Designing a nanobody against holo-[acyl-carrier-protein] synthase

Our target is holo-[acyl-carrier-protein] synthase from Tenericutes bacterium ADurb.BinA155, or possibly one domain of it. Enzymes of this family attach the phosphopantetheine arm to acyl carrier protein.

Here is the target: MAIGCDIVKMSRIKTDPDFVALILSEKEQAIYATRHNKIEFLAGHFAAKEAFLKALGTGLAGAPLKTIEILYQETGAPYIVYNKQQYAVSISHDGEYAMAVVTL

And here is our starting nanobody, 125 residues long: QVQLQESGGGLVQAGGSLRLSCAASGRTFRVKTIGWFRQAPGKEREFVAAINLLLDTTKYVDSVKGRFTISRDNSKNTVYLEMNSLKPEDTAVYYCGAETRFNYYGEDEGDYDYWGQGTQVTVSS

We number each chain sequentially, without an antibody numbering scheme. The site on the target includes helical residues, among them Phe19, Leu22, Phe46, Glu50, Leu53 and Leu65, along with loop residues Ile13, Lys14 and the glycine-rich stretch from Gly57 to Pro64.

Every structure and outcome you will meet is computed, not measured. A script chooses the mutations, all in the nanobody, and each variant is built from and compared with the best design so far, which we call the reference. That is initially the starting nanobody, for which no binding pose can be confidently predicted.

1. We begin in CDR3 with F102M and Y104M, and the variant underperforms in silico. Two aromatic rings become flexible, hydrophobic chains. Neither design settles into a reliable pose, so we have no contacts to explain the drop.

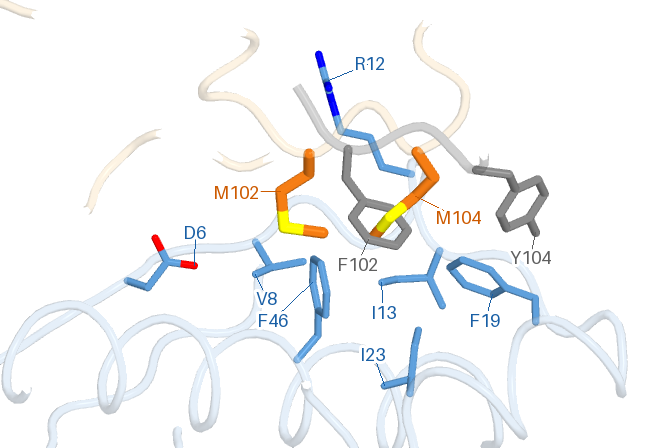
F102M and Y104M with target Arg12, Ile13, Phe19 and Phe46; in the close-ups, old side chains are gray, new ones orange and target residues blue. The close-ups each come from a single predicted structure, whose polar contacts are dashed; the text follows the consensus of the predictions, so the two can differ.

2. Next come L53D and L54N in CDR2, with Y104E in CDR3. Together they score below the reference. They trade greasy and aromatic surface for polar groups and two negative charges, and the pose remains uncertain.

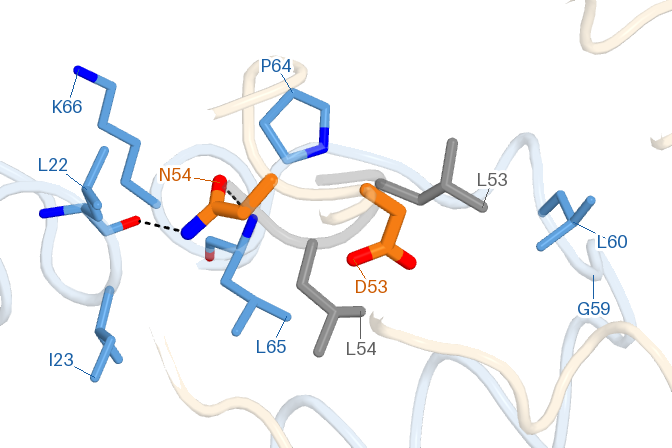
L53D and L54N with target Leu22, Leu60, Pro64 and Leu65.

3. Now take V31F in CDR1, with L54V and Y104L. This variant underperforms too. The new side chains are all hydrophobic, so reshaping the greasy surface in this way does not establish a pose either.

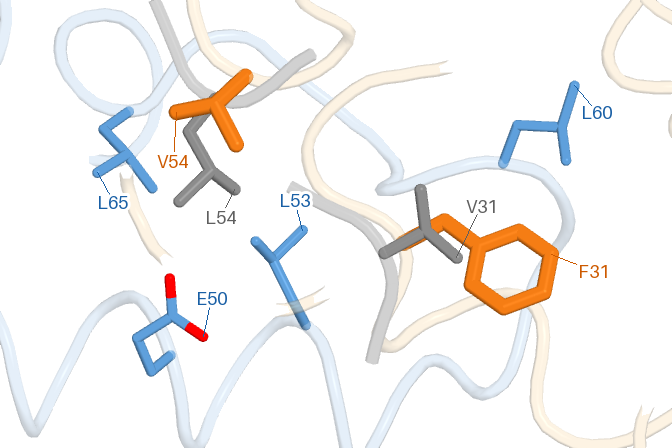
V31F and L54V with target Glu50, Leu53, Leu60 and Leu65.

4. With T57V in CDR2 and D108S in CDR3, the variant scores about level with the reference. It sheds a hydroxyl at one position and a charge at the other, and still has no dependable placement. We keep the starting design.

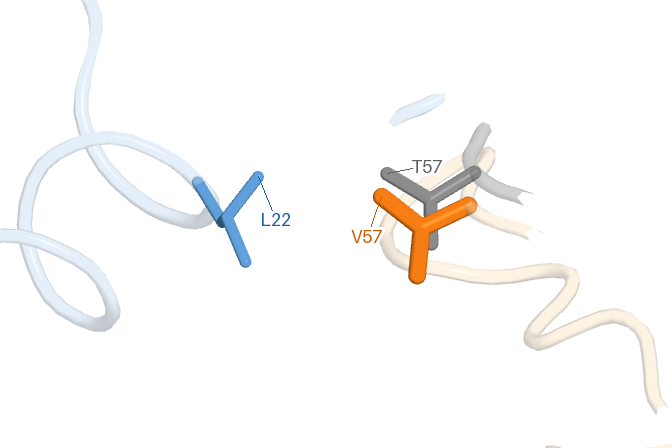
T57V with target Leu22.

5. What about F29Y alone, in CDR1? It makes essentially no difference in silico. Adding a hydroxyl to the ring is not enough to define a pose, so we do not keep it.

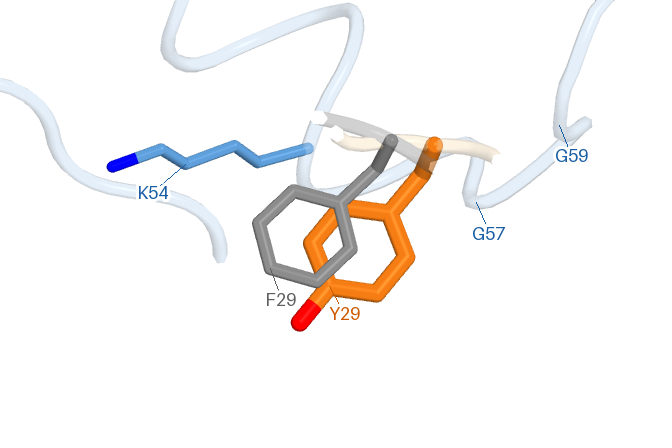
F29Y with target Lys54, Gly57 and Gly59.

6. Another single mutation, F102H, roughly ties with the reference. Histidine offers a smaller, more polar ring. With both designs unplaced, though, the tie says little about what a formed interface would tolerate.

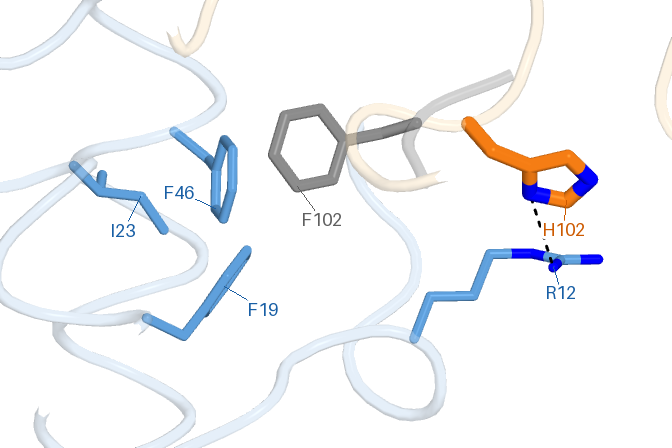
F102H with target Arg12, Phe19, Ile23 and Phe46.

7. Back in CDR2, we pair L53I with L55Y, and the pair scores below the reference. One moves a branch closer to the backbone, and the other adds a large ring. Without a trustworthy pose, we cannot blame either.

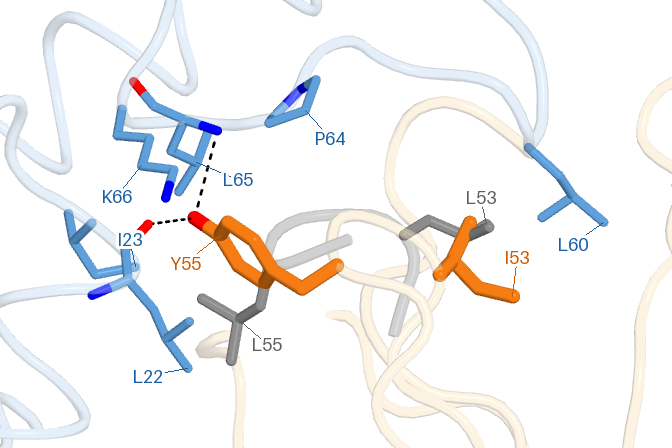
L53I and L55Y with target Leu22, Leu60, Pro64 and Leu65.

8. L54D together with F102Y underperforms in silico. CDR2 gains a short acidic side chain and CDR3 gains a hydroxyl, but the nanobody still finds no clear position on the target.

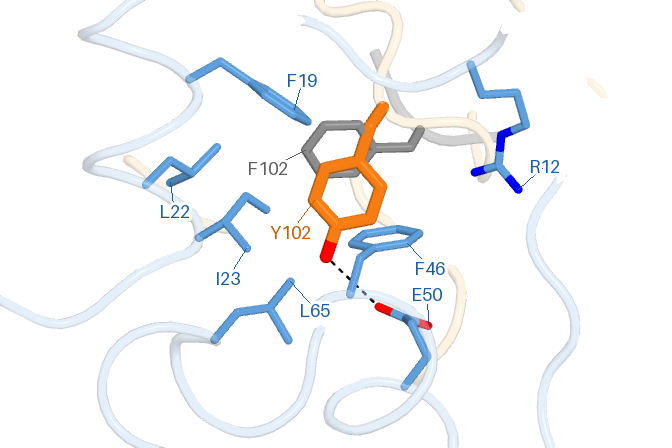
F102Y with target Phe19, Leu22, Ile23 and Phe46.

9. Here we have F29L, D56N and F102D, one in each CDR, and the result falls below the reference. Two rings disappear, and a negative charge moves from CDR2 to CDR3. No reliable contacts emerge to tell us which matters.

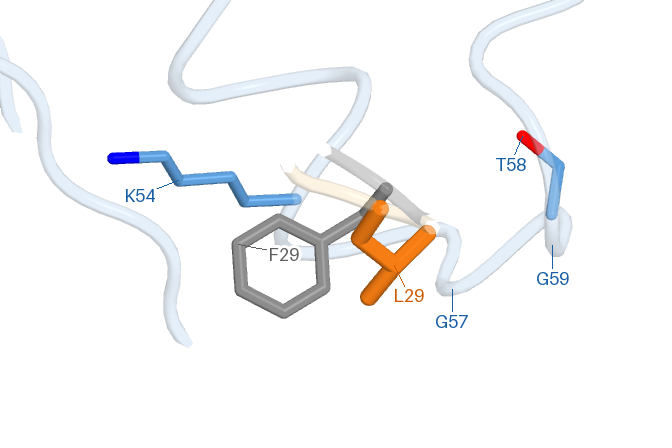
F29L with target Lys54, Gly57, Thr58 and Gly59.

10. Combine F29L with Y104I instead, and the variant again underperforms. Both mutations replace aromatic rings with branched aliphatic chains. The pose stays unresolved, and the starting nanobody remains our reference.

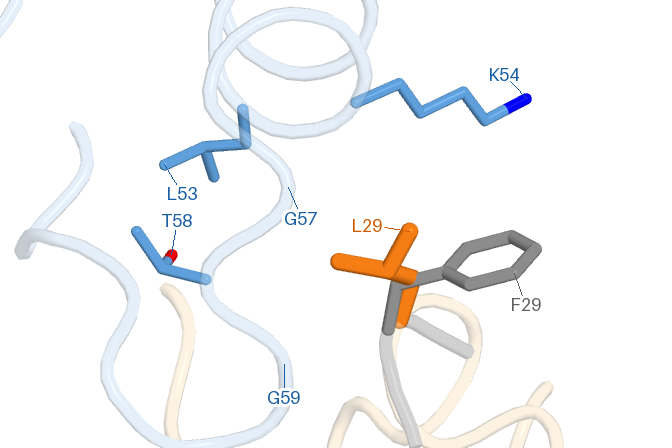
F29L with target Leu53, Lys54, Gly57 and Gly59.

11. Now consider F29Y, L54E and R101Q. This variant scores far above the reference, and we finally have a pose to read. The nanobody's Tyr29 rests against target Gly57, where the absence of a side chain can let a ring approach closely. Its Glu54 lies against target Leu53 and Leu65 and forms a backbone-to-backbone hydrogen bond with Leu65. That glutamate also sits near target Glu50, a like charge we would normally count against it. The nanobody's Gln101, in CDR3, makes no lasting contact. F29Y did nothing measurable to the prediction by itself, so the gain seems to need at least one of the other mutations, but we cannot divide the credit. All three go into the new reference.

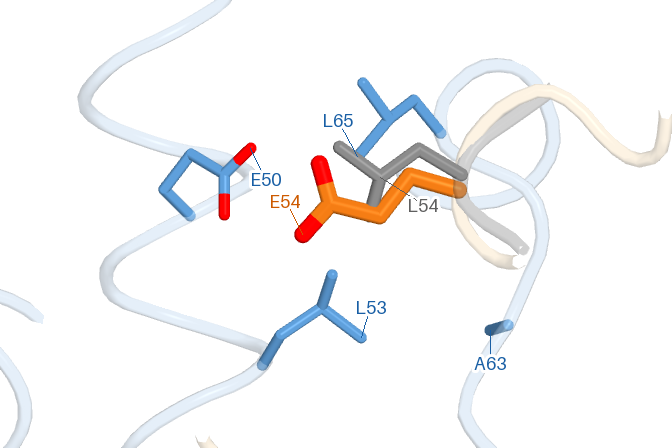
L54E with target Glu50, Leu53, Ala63 and Leu65.

12. Y105E, in CDR3, outperforms that reference in silico. Neither the tyrosine nor the glutamate holds a steady contact with the target here, so direct contacts do not explain the gain. The added charge might act at a distance or alter the loop's shape. We carry it forward.

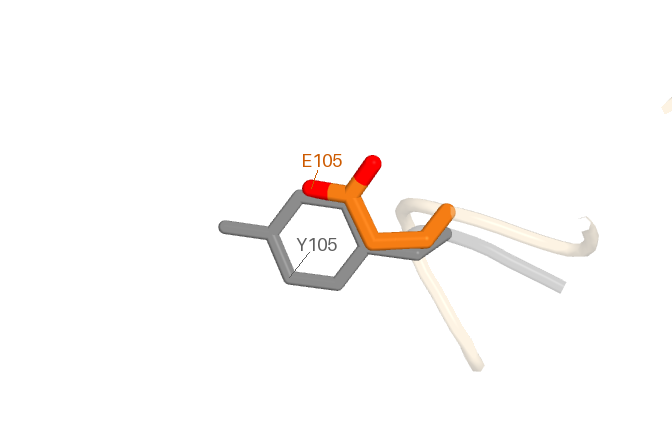
Y105E, with no target residue close enough to be drawn.

13. We add V31A in CDR1 and E99R in CDR3, and the variant outperforms the reference by a wide margin. The nanobody's Val31 was packed against target Leu60, whereas Ala31 only grazes Leu60 and Ala61. Position 99 has no persistent contact with either charge.

So look at what happens elsewhere. The nanobody's Tyr29 gains a backbone-to-backbone hydrogen bond with target Gly59, its Leu53 now meets target Ala61, and its Tyr104 hydrogen-bonds to the backbone of target Lys14. Its Phe102 gives up contact with target Phe19. Perhaps the smaller alanine lets the target's loop seat better, or perhaps the charge reversal reorganizes CDR3. Neither mutation is tested alone, and both join the reference.

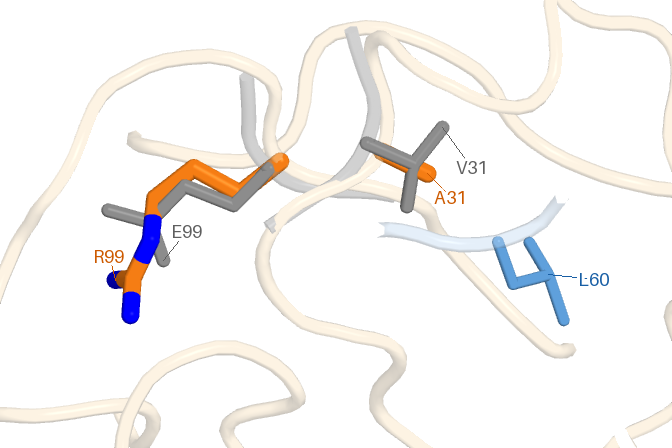
V31A and E99R with target Leu60.

14. With Y104T, the variant scores far below the reference. The nanobody's Tyr104 lay against target Lys14 and Phe19 while hydrogen-bonding to the Lys14 backbone. With threonine, the whole pose becomes uncertain. Threonine keeps a hydroxyl but has neither the reach nor the broad ring, which suggests that this tyrosine is an anchor. The earlier variants with methionine, glutamate, leucine or isoleucine here fit that reading, although each carried other mutations. Tyr104 stays.

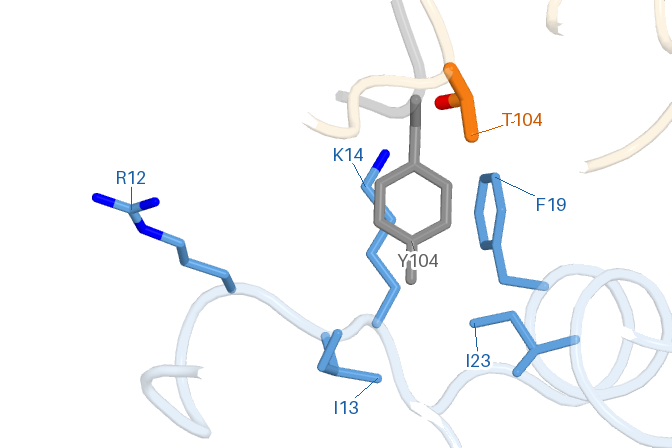
Y104T laid onto the earlier design's pose, with target Ile13, Lys14 and Phe19.

15. Next is E54R, which underperforms badly in silico. Locally, it looks attractive. The nanobody's Arg54 replaces the like-charge pairing with a salt bridge to target Glu50, packs against Glu50 and target Leu53, and keeps both the packing and the backbone hydrogen bond with Leu65.

But the nanobody's Lys32 loses its own salt bridge to Glu50. Its Tyr29 leaves target Gly57 for target Lys54 and loses the hydrogen bond to Gly59. New contacts, from nanobody Ile34 to target Leu60 and from nanobody Phe102 to target Phe19, do not compensate. A plausible reading is that arginine competes with Lys32 and shifts CDR1 out of place. We keep Glu54.

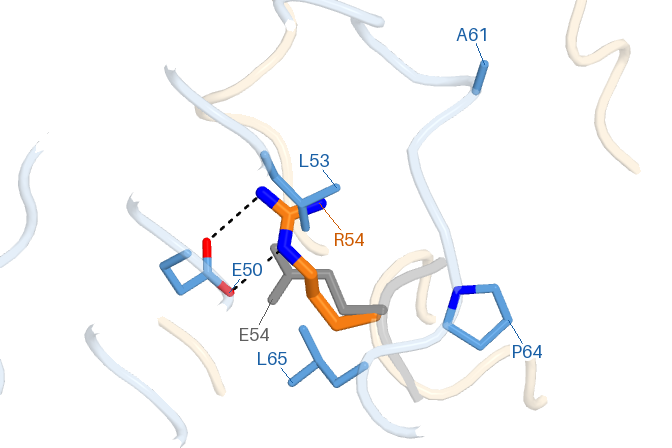
E54R with target Glu50, Leu53, Pro64 and Leu65.

16. L53F with D56G, both in CDR2, lands far below the reference. The nanobody's Leu53 was nestled against target Leu60 and Ala61, and its Asp56 against target Pro64. The variant no longer docks with any confidence. Phenylalanine may be too bulky, while glycine removes a side chain and may loosen the loop, but we cannot separate the two effects. Neither is kept.

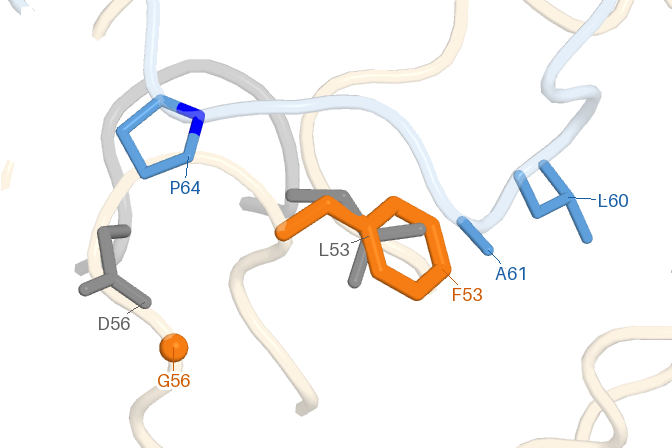
L53F and D56G with target Leu60, Ala61 and Pro64.

Our best design is therefore variant 13, carrying F29Y, V31A, L54E, E99R, R101Q and Y105E. It scores far above the starting nanobody, and its predicted interface is confident.

Here is its sequence: QVQLQESGGGLVQAGGSLRLSCAASGRTYRAKTIGWFRQAPGKEREFVAAINLELDTTKYVDSVKGRFTISRDNSKNTVYLEMNSLKPEDTAVYYCGARTQFNYEGEDEGDYDYWGQGTQVTVSS

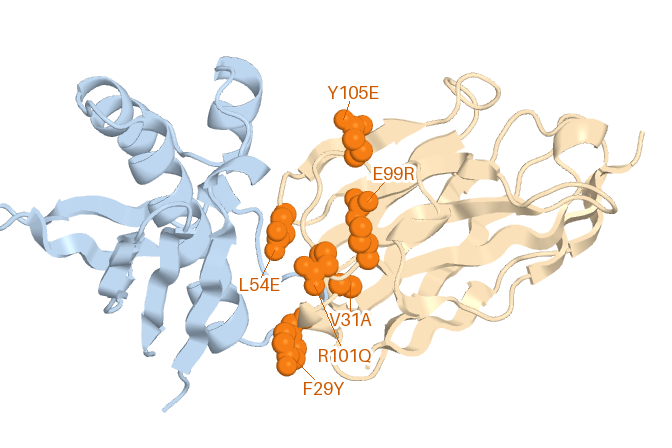
The whole final complex, with the target pale blue, the nanobody pale orange and side chains that differ from the start as orange spheres.

So what does this target want? The predictions favor a close fit around its glycine-rich loop. The nanobody's Tyr29 lies on Gly57 and hydrogen-bonds to Gly59 through the backbone, with Thr28 alongside and a small alanine at position 31. Target Leu60 is held by nanobody Leu53 and framework Ala24, while framework Asn77 hydrogen-bonds to its backbone. In CDR2, Asp56 meets target Pro64, and Leu55 and Thr57 cover target Leu22.

At the target's other hydrophobic patch, the models favor aromatic rings in CDR3: Phe102 against target Phe46 and, with the strongest evidence, Tyr104 against target Lys14 and Phe19. For charge, they favor nanobody Lys32 paired with target Glu50, glutamate at 54 against target Leu65, and Glu105, which in the final model forms a salt bridge with target Lys14. Arg99 and Gln101 belong to improved combinations but have no steady contacts of their own.

The predictions argue against shrinking Tyr104, against enlarging position 53 while stripping position 56, and against arginine at 54. A new salt bridge can cost more than it brings, so judge each mutation by what happens across the whole modelled interface.